# Mutating a minibinder against a RiboL-PSP-HEPN domain-containing protein

The target was a RiboL-PSP-HEPN domain-containing protein from Candidatus Woesearchaeota archaeon.

Target sequence: MVDKEYIESIKKKYLDISELAKKEGITTDEIIEKQNDNDHKLAEKRGYILNRLTEFEHLLNTIITNYFASKKDEFYNLILGKEFFTLHQKIRLFGELQLHKNEHFENKLKGLTGLMHDLKEMRNLVAHGTKAHGMEPRVSYVGKKSKALDDEFMNDFNEKFETVFLALNELNQYLVMSDR

Starting binder sequence: MSERTLEFARRLLPDASPFRQERWAQSIENHLLLSAEQRERQRRGAIELIGEEDADEIFDFVDEEAAR

Here is the predicted structure of the unmutated complex.
């Protein structure tokens, strides 16, 4: 998508140069030369500012790291314990943890986040679905057919929950007891 | 989480921070959702991590709580 927006930006640039040359009473060549000098100065200022902001970001990252490394209790209570940190976001964060580098857990964690998302979707259906008519308990959710909470549904939920819960319980035990 | 489990964790780890005591208590409490067979599997894992004496102390508590 370079054609139209790019072409229009070039046309505007030429018009600005022509208008500026006319307004200043100098040649378009002189305006172009001044713009080339300004482009060089801008590149120098951009590099200077960006380098400093990179150092600022490194310092900020260092401060954040030192803060949480020494106050893990506060991170748990103030960030992970808040409602704005959703279940969806926690599942994504879990998937990014460096637990896959641990040979003991690598295979146990395979496919686990997929099951966690399935459980999340089941929670959303149950928590936000409206009651629907049926021979068994049934919920209706926006944009989807209603779903019966029958034996098949409940067995599927229980199997997924048990698989996820057992894996997470083993992981949690390892983390808690290894941090003696 | 029950008060008994939290008190147990405090006795188990008296010098640990309240946060660490609560994390251990929550881990112990989660075992109550397991079957007896699953708890035995978790006990074996705990033995490898903290030794048989400490693991047995924890899982004996869990088994007693599960029987209530």
């Amino acid at each position: 998508m370079v054609d139209k927006e790019y072409i229009e930006s070039i046309k505007k640039k030429y018009l600005d140069i022509s208008e500026l040359a006319k307004k200043e009473g100098i040649t378009t060549d002189e305006i172009i030369e001044k713009q080339n000098d300004n482009d060089h100065k801008l590149a120098e200022k951009r590099g200077y500012i960006l380098n400093r902001l990179t150092e600022f970001e490194h310092l900020l990252n260092t401060i954040i790291t030192n803060y949480f490394a020494s106050k893990k209790d506060e991170f748990y209570n103030l960030i992970l314990g808040k409602e704005f940190f959703t279940l969806h976001q926690k599942i994504r964060l879990f998937g990014e943890l460096q637990l896959h580098k641990n040979e003991h857990f690598e295979n146990k964690l395979k496919g686990l986040t997929g099951l966690m998302h399935d459980l999340k979707e089941m929670r959303n259906l149950v928590a936000h679905g409206t009651k629907a008519h049926g021979m068994e308990p049934r919920v209706s959710y926006v944009g989807k057919k209603s779903k019966a909470l029958d034996d098949e549904f409940m067995n599927d939920f229980n199997e997924k929950f048990e698989t996820v819960f057992l894996a997470l319980n083993e992981l949690n035990q390892y983390l808690v007891m290894s941090d003696r | 989480m029950s008060e008994r489990t939290l008190e147990f964790a405090r006795r188990l780890l008296p010098d640990a921070s309240p946060f660490r005591q609560e994390r251990w208590a929550q881990s112990i409490e989660n075992h109550l959702l397991l079957s007896a067979e699953q708890r035995e599997r978790q006990r074996r894992g705990a033995i490898e991590l903290i030794g048989e004496e400490d693991a047995d102390e924890i899982f004996d508590f869990v088994d007693e709580e599960a029987a209530r």

All structures and changes in binding were computed, not measured.

## Trial 1: Gln26→His/Leu49→Ile

Gln26→His/Leu49→Ile, applied to the starting binder, yielded a tighter predicted binder. Neither side chain at position 26 held a steady target contact. In helix 3, Ile49 lay against target Tyr174 and Met177, as leucine had, while binder Arg20 gained packing and a backbone hydrogen bond at target Arg180. Neither mutation could be credited alone, and both passed into the parent sequence for the following trial.

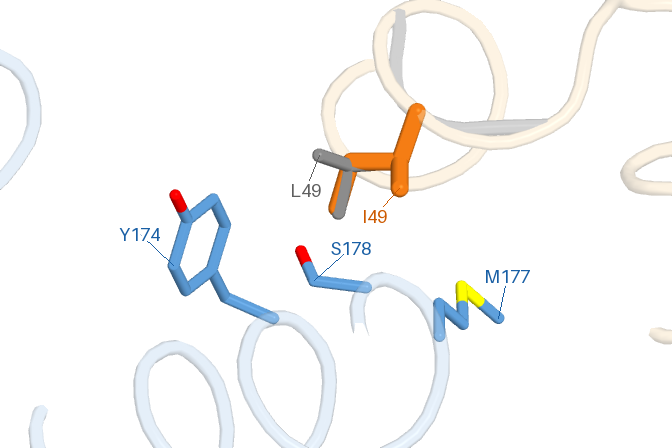
Leu49→Ile near target Tyr174, Met177 and Ser178, with the old binder superposed on the new pose (old side chain gray, new orange, target residues blue). The close-ups each come from a single predicted structure, whose polar contacts are dashed; the description keeps to bonds found in a majority of the models.

## Trial 2: Ile28→Leu

Predicted binding, given Ile28→Leu, dropped. Neither residue at this helix 2 position steadily touched the target, yet binder Arg20 lost its hold on target Arg180. The different branching may have disturbed the binder's own packing. Ile28 stayed.

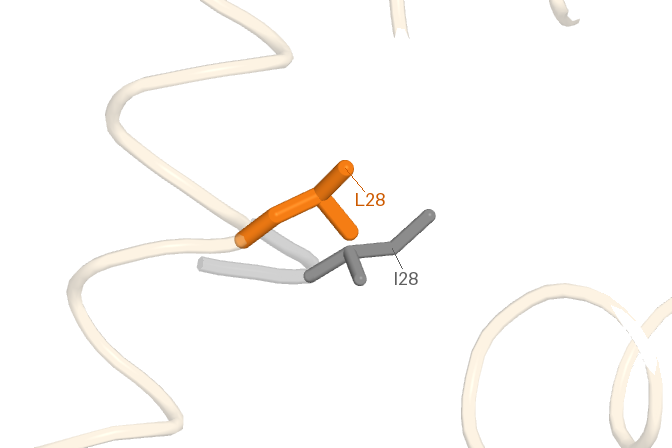
Ile28→Leu, with no target residue near enough to draw.

## Trial 3: Gln42→Asn

With Gln42→Asn present, the binder's hold was predicted to loosen. This helix 3 residue kept its backbone hydrogen bond to target Gln173 but no longer rested against target Glu170. In this pose the shorter amide probably lacked the reach, and the parent sequence was unchanged.

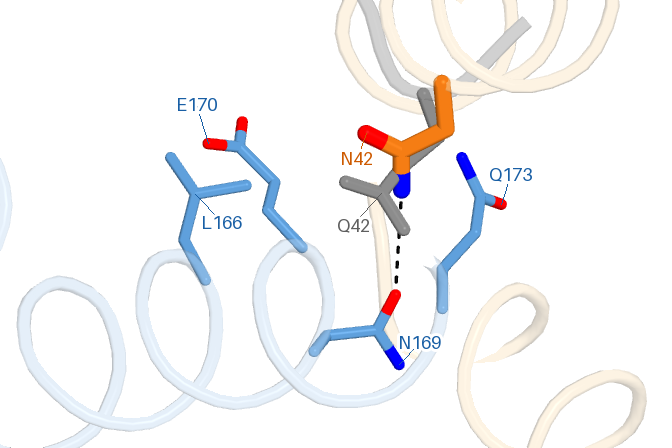
Gln42→Asn beside target Leu166, Asn169, Glu170 and Gln173.

## Trial 4: Asn30→Gln

What Asn30→Gln did to modelled binding was reduce it. Both amides lay against target Phe165 from helix 2, and binder Arg23 and Gln42 even gained contacts with target Asn66 and Asn169, respectively. The contacts did not explain the loss, and the mutation was dropped.

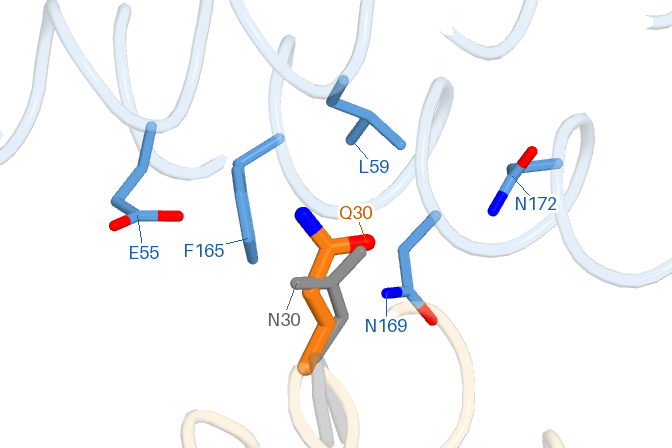
Asn30→Gln near target Glu55, Phe165 and Asn169.

## Trial 5: Ala46→Phe

With Ala46→Phe, binding was expected to fall far below that of the parent sequence. Ala46, in helix 3, had sat against target Met177, and the variant could not be placed reliably on the target. Presumably a space suited to a methyl group could not take a ring. Alanine remained.

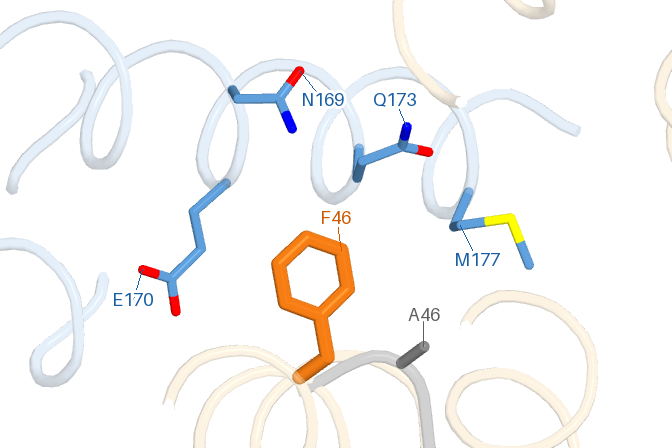
Ala46→Phe near target Glu170, Gln173 and Met177.

## Trial 6: Leu33→Gly

As for Leu33→Gly, predicted binding was essentially unaffected. Position 33, at the end of helix 2, lost its contact with target Phe165, as did neighbouring binder Leu34. That hydrophobic packing apparently contributed little in this pose, but the parent sequence kept its leucine.

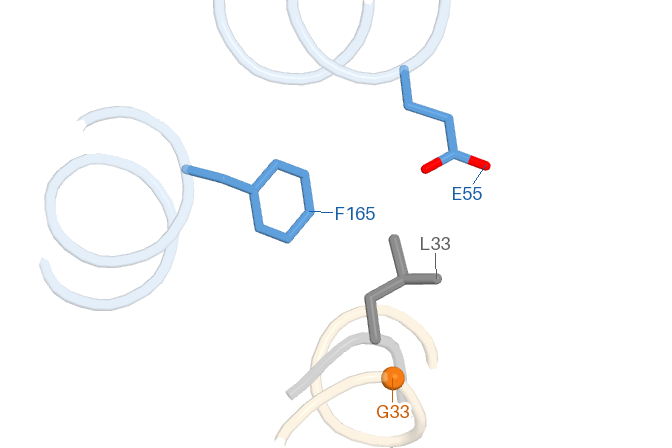
Leu33→Gly beside target Glu55 and Phe165.

## Trial 7: His31→Leu

His31→Leu yielded a looser binder in the prediction. From helix 2, histidine had hydrogen-bonded to target Asn169 and Gln173, whereas leucine only grazed the former. A hydrocarbon side chain cannot hydrogen-bond to those amides, and a new bond from binder Ser27 to target Asn172 seemingly did not compensate. His31 was retained.

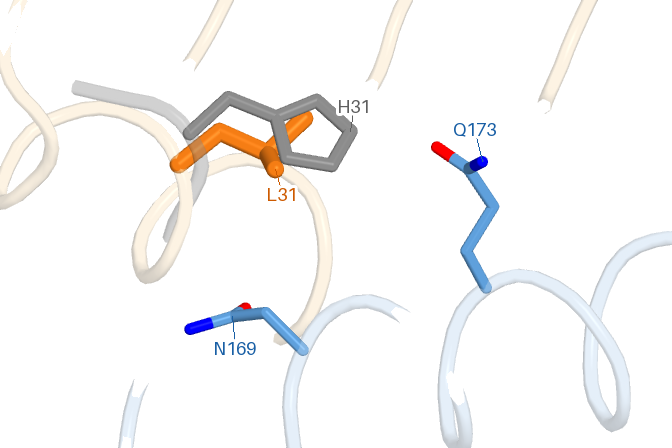
His31→Leu beside target Asn169 and Gln173.

## Trial 8: Ile58→Val

Computed binding, given Ile58→Val, stayed about level. Trimming this helix 4 side chain removed only a glancing contact with target Met177, probably too marginal to matter, while binder Arg20 gained a salt bridge to target Asp179. The mutation was not carried forward.

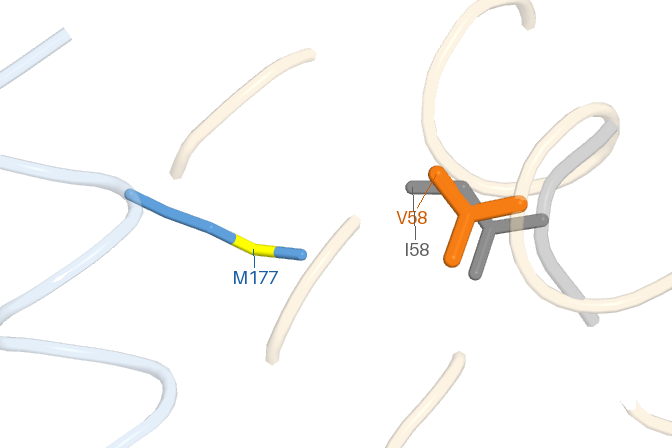
Ile58→Val near target Met177.

## Trial 9: Leu32→Ala

With Leu32→Ala in place, the binder's hold was predicted to loosen sharply. Leu32 had made no lasting contact with the target, yet without it no dependable pose emerged. It may have braced helix 2 within the binder's core, and it was kept.

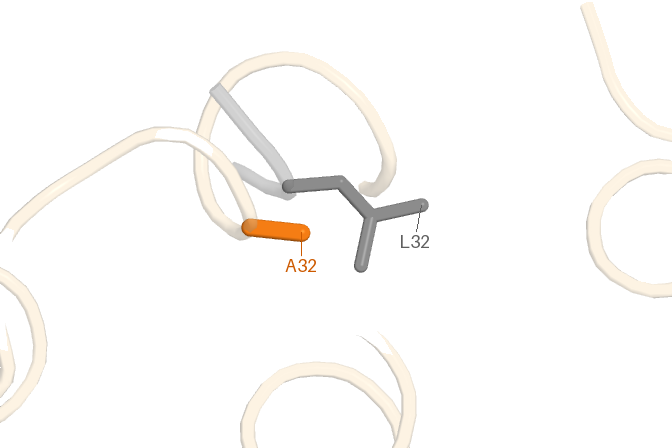
Leu32→Ala, with no target residue within drawing range.

## Trial 10: Arg20→Glu

What Arg20→Glu did to predicted binding was improve it. The helix 2 arginine had hydrogen-bonded to the backbone of target Asp179 and Arg180; glutamate instead formed a salt bridge with target Lys72, and the pose shifted. Binder Leu13 settled against target Val176 and Arg180, and binder Ser17 bonded to target Asp73, although binder Trp24, His31 and Gln38 gave up some contact. The gain plausibly reflected both the charge pairing and the new seating. Glu20 joined the parent sequence.

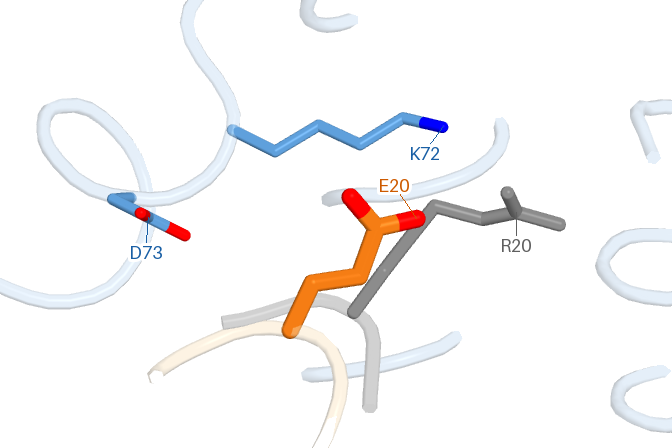
Arg20→Glu near target Lys72 and Asp73, with the old binder superposed on the new pose.

## Trial 11: Phe19→Trp/Ile50→Met

With Phe19→Trp/Ile50→Met, binding was expected to decrease greatly. Phe19 in helix 2 had rested on target Asp73, and Ile50 in helix 3 on target Met177. The variant's placement was too uncertain to read new contacts from, and this trial could not apportion the blame. The pair was discarded.

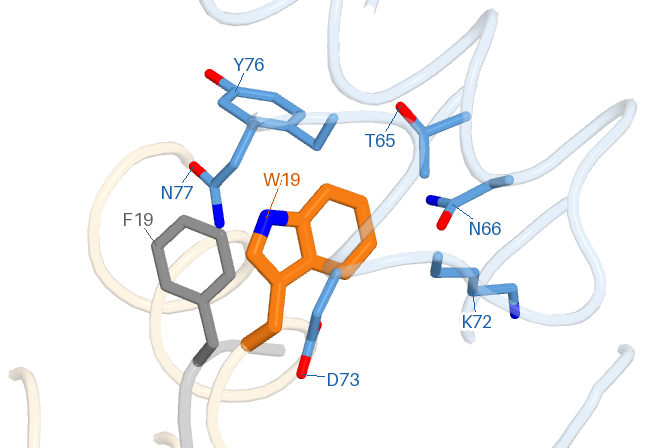
Phe19→Trp near target Lys72, Asp73 and Tyr76, with the variant superposed on the earlier pose.

## Trial 12: Ala16→Lys/Phe19→Trp/Gln42→Asn

In the case of Ala16→Lys/Phe19→Trp/Gln42→Asn, modelled binding improved. From a loop where alanine had no steady partner, Lys16 formed a salt bridge with target Asp179, hydrogen-bonded to its backbone and lay against target Arg180. The larger ring of Trp19 extended beyond target Asp73 to Thr65, Lys72 and Tyr76. Asn42 still touched target Leu166 but lost glutamine's hydrogen bonds to that residue's backbone and to target Asn169.

All three entered the parent sequence, with no separable credit. Asn42 had fared worse alone, before the pose shifted, so it may simply have been a passenger.

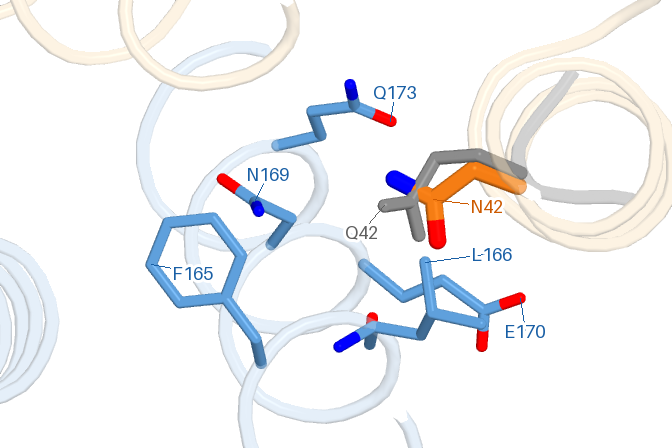
Gln42→Asn among target Phe165, Leu166, Asn169, Glu170 and Gln173.

## Trial 13: Asn30→Ser

Asn30→Ser yielded a binder predicted to be roughly equivalent to the parent sequence. Serine kept the contact with target Phe165, suggesting that this position tolerated shortening better than the earlier lengthening to glutamine. Asn30 stayed.

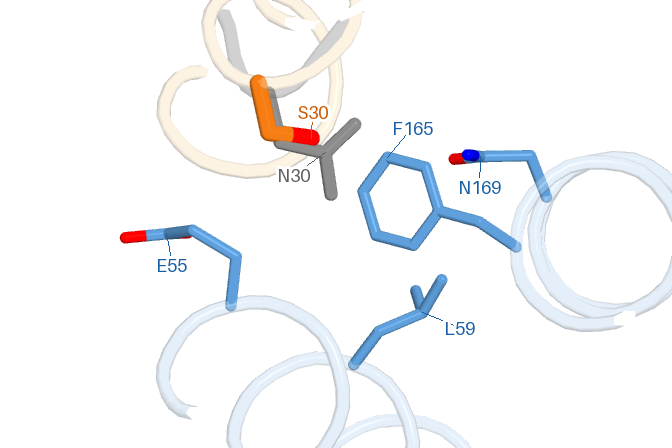
Asn30→Ser near target Glu55, Leu59, Phe165 and Asn169.

## Trial 14: Lys16→Arg

Predicted binding, given Lys16→Arg, held about steady. Arginine exchanged lysine's contacts with target Asp179 and Arg180 for a hydrogen bond to the backbone of target Val176, so the salt bridge itself seemed dispensable. Lysine was retained.

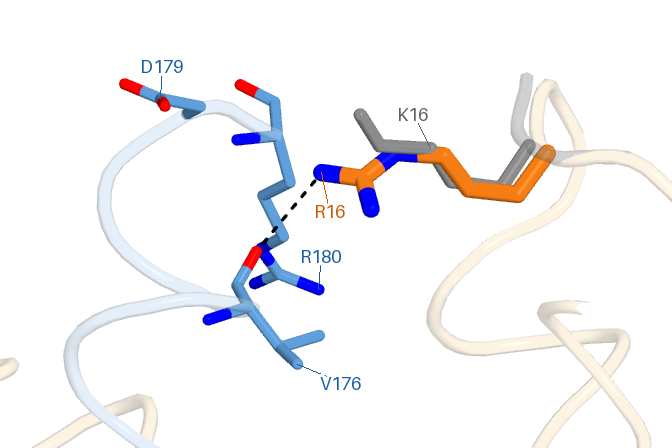
Lys16→Arg beside target Val176, Asp179 and Arg180.

## Trial 15: Gln38→Leu

With Gln38→Leu present, the binder's hold was predicted to tighten. This helix 3 position lost its hydrogen bond to target Glu162 but stayed against that residue and added target Leu166, a natural hydrophobic partner and a likely source of the gain. Elsewhere, binder Asn30 gained a hydrogen bond to target Glu55, and binder Arg41 lost its salt bridge to target Glu162. Leu38 was carried forward.

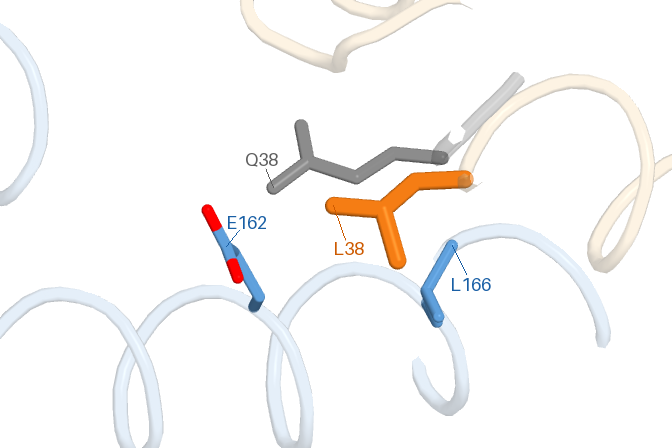
Gln38→Leu beside target Glu162 and Leu166.

## Trial 16: Ile50→Met

What Ile50→Met alone did to computed binding was reduce it. Methionine touched target Gln173 as well as Met177, but binder Asn42 lost a hydrogen bond it had by then formed to the backbone of target Leu166. The longer, more flexible side chain may have unsettled helix 3, and perhaps contributed to the loss in trial 11. Ile50 remained.

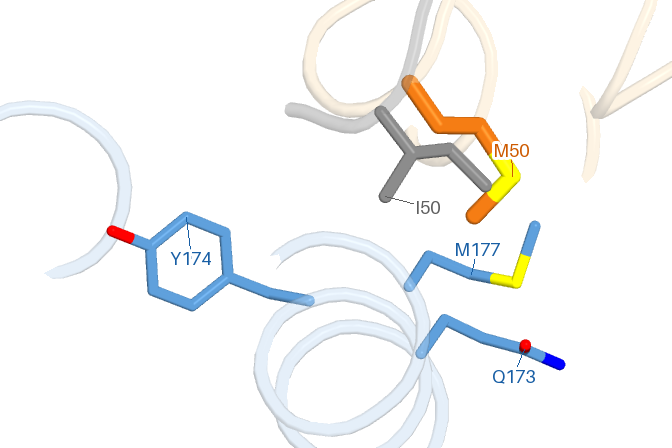
Ile50→Met near target Gln173, Tyr174 and Met177.

## Trial 17: His31→Ala

With His31→Ala, binding was expected to decrease steeply. Histidine had lain against target Asn169 and hydrogen-bonded to target Gln173; alanine did neither, and binder Leu34 and Asn42 lost interactions with target Leu166. Together with the leucine result, this suggested that both polarity and bulk mattered here. Histidine was kept.

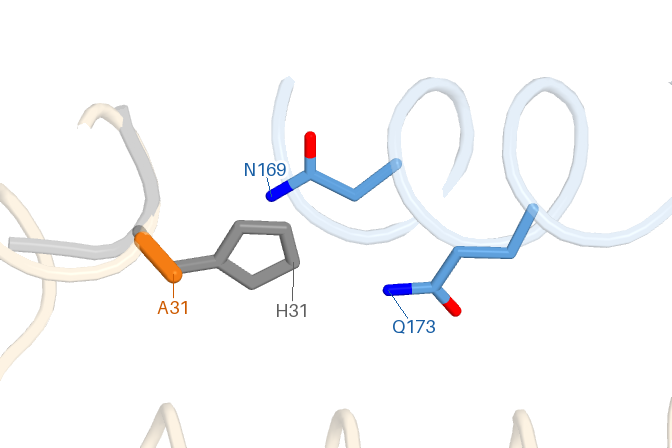
His31→Ala beside target Asn169 and Gln173.

## What the predictions favored

The best design came from trial 15 and carried Ala16→Lys/Phe19→Trp/Arg20→Glu/Gln26→His/Gln38→Leu/Gln42→Asn/Leu49→Ile. It was predicted to bind far better than the start, with a confidently modelled interface.

Final binder sequence: MSERTLEFARRLLPDKSPWEQERWAHSIENHLLLSAELRERNRRGAIEIIGEEDADEIFDFVDEEAAR

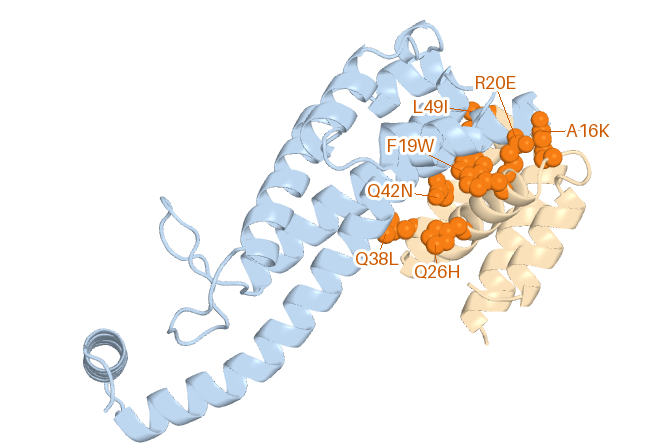
The final complex, with the target pale blue, the binder pale orange and side chains differing from the start as orange spheres.

The predictions favored a polar anchor flanked by hydrophobic packing. Binder His31 supplied the anchor at target Asn169 and Gln173. On one side, leucine was preferred to glutamine at binder position 38, against target Leu166. On the other, binder Trp24 and Ile50 covered target Met177, and binder Ile49 met target Phe105 and Tyr174. Near target Lys72, an acidic residue at binder position 20 did better than arginine. A broad aromatic at binder position 19 and a basic residue at 16 also fitted, though their benefit was seen only in combination.

Within the binder, the predictions argued against nonpolar replacements for His31, a bulky ring at 46, longer side chains at 30 or 50, and disturbing Ile28 or Leu32, which seemed to matter without steadily touching the target.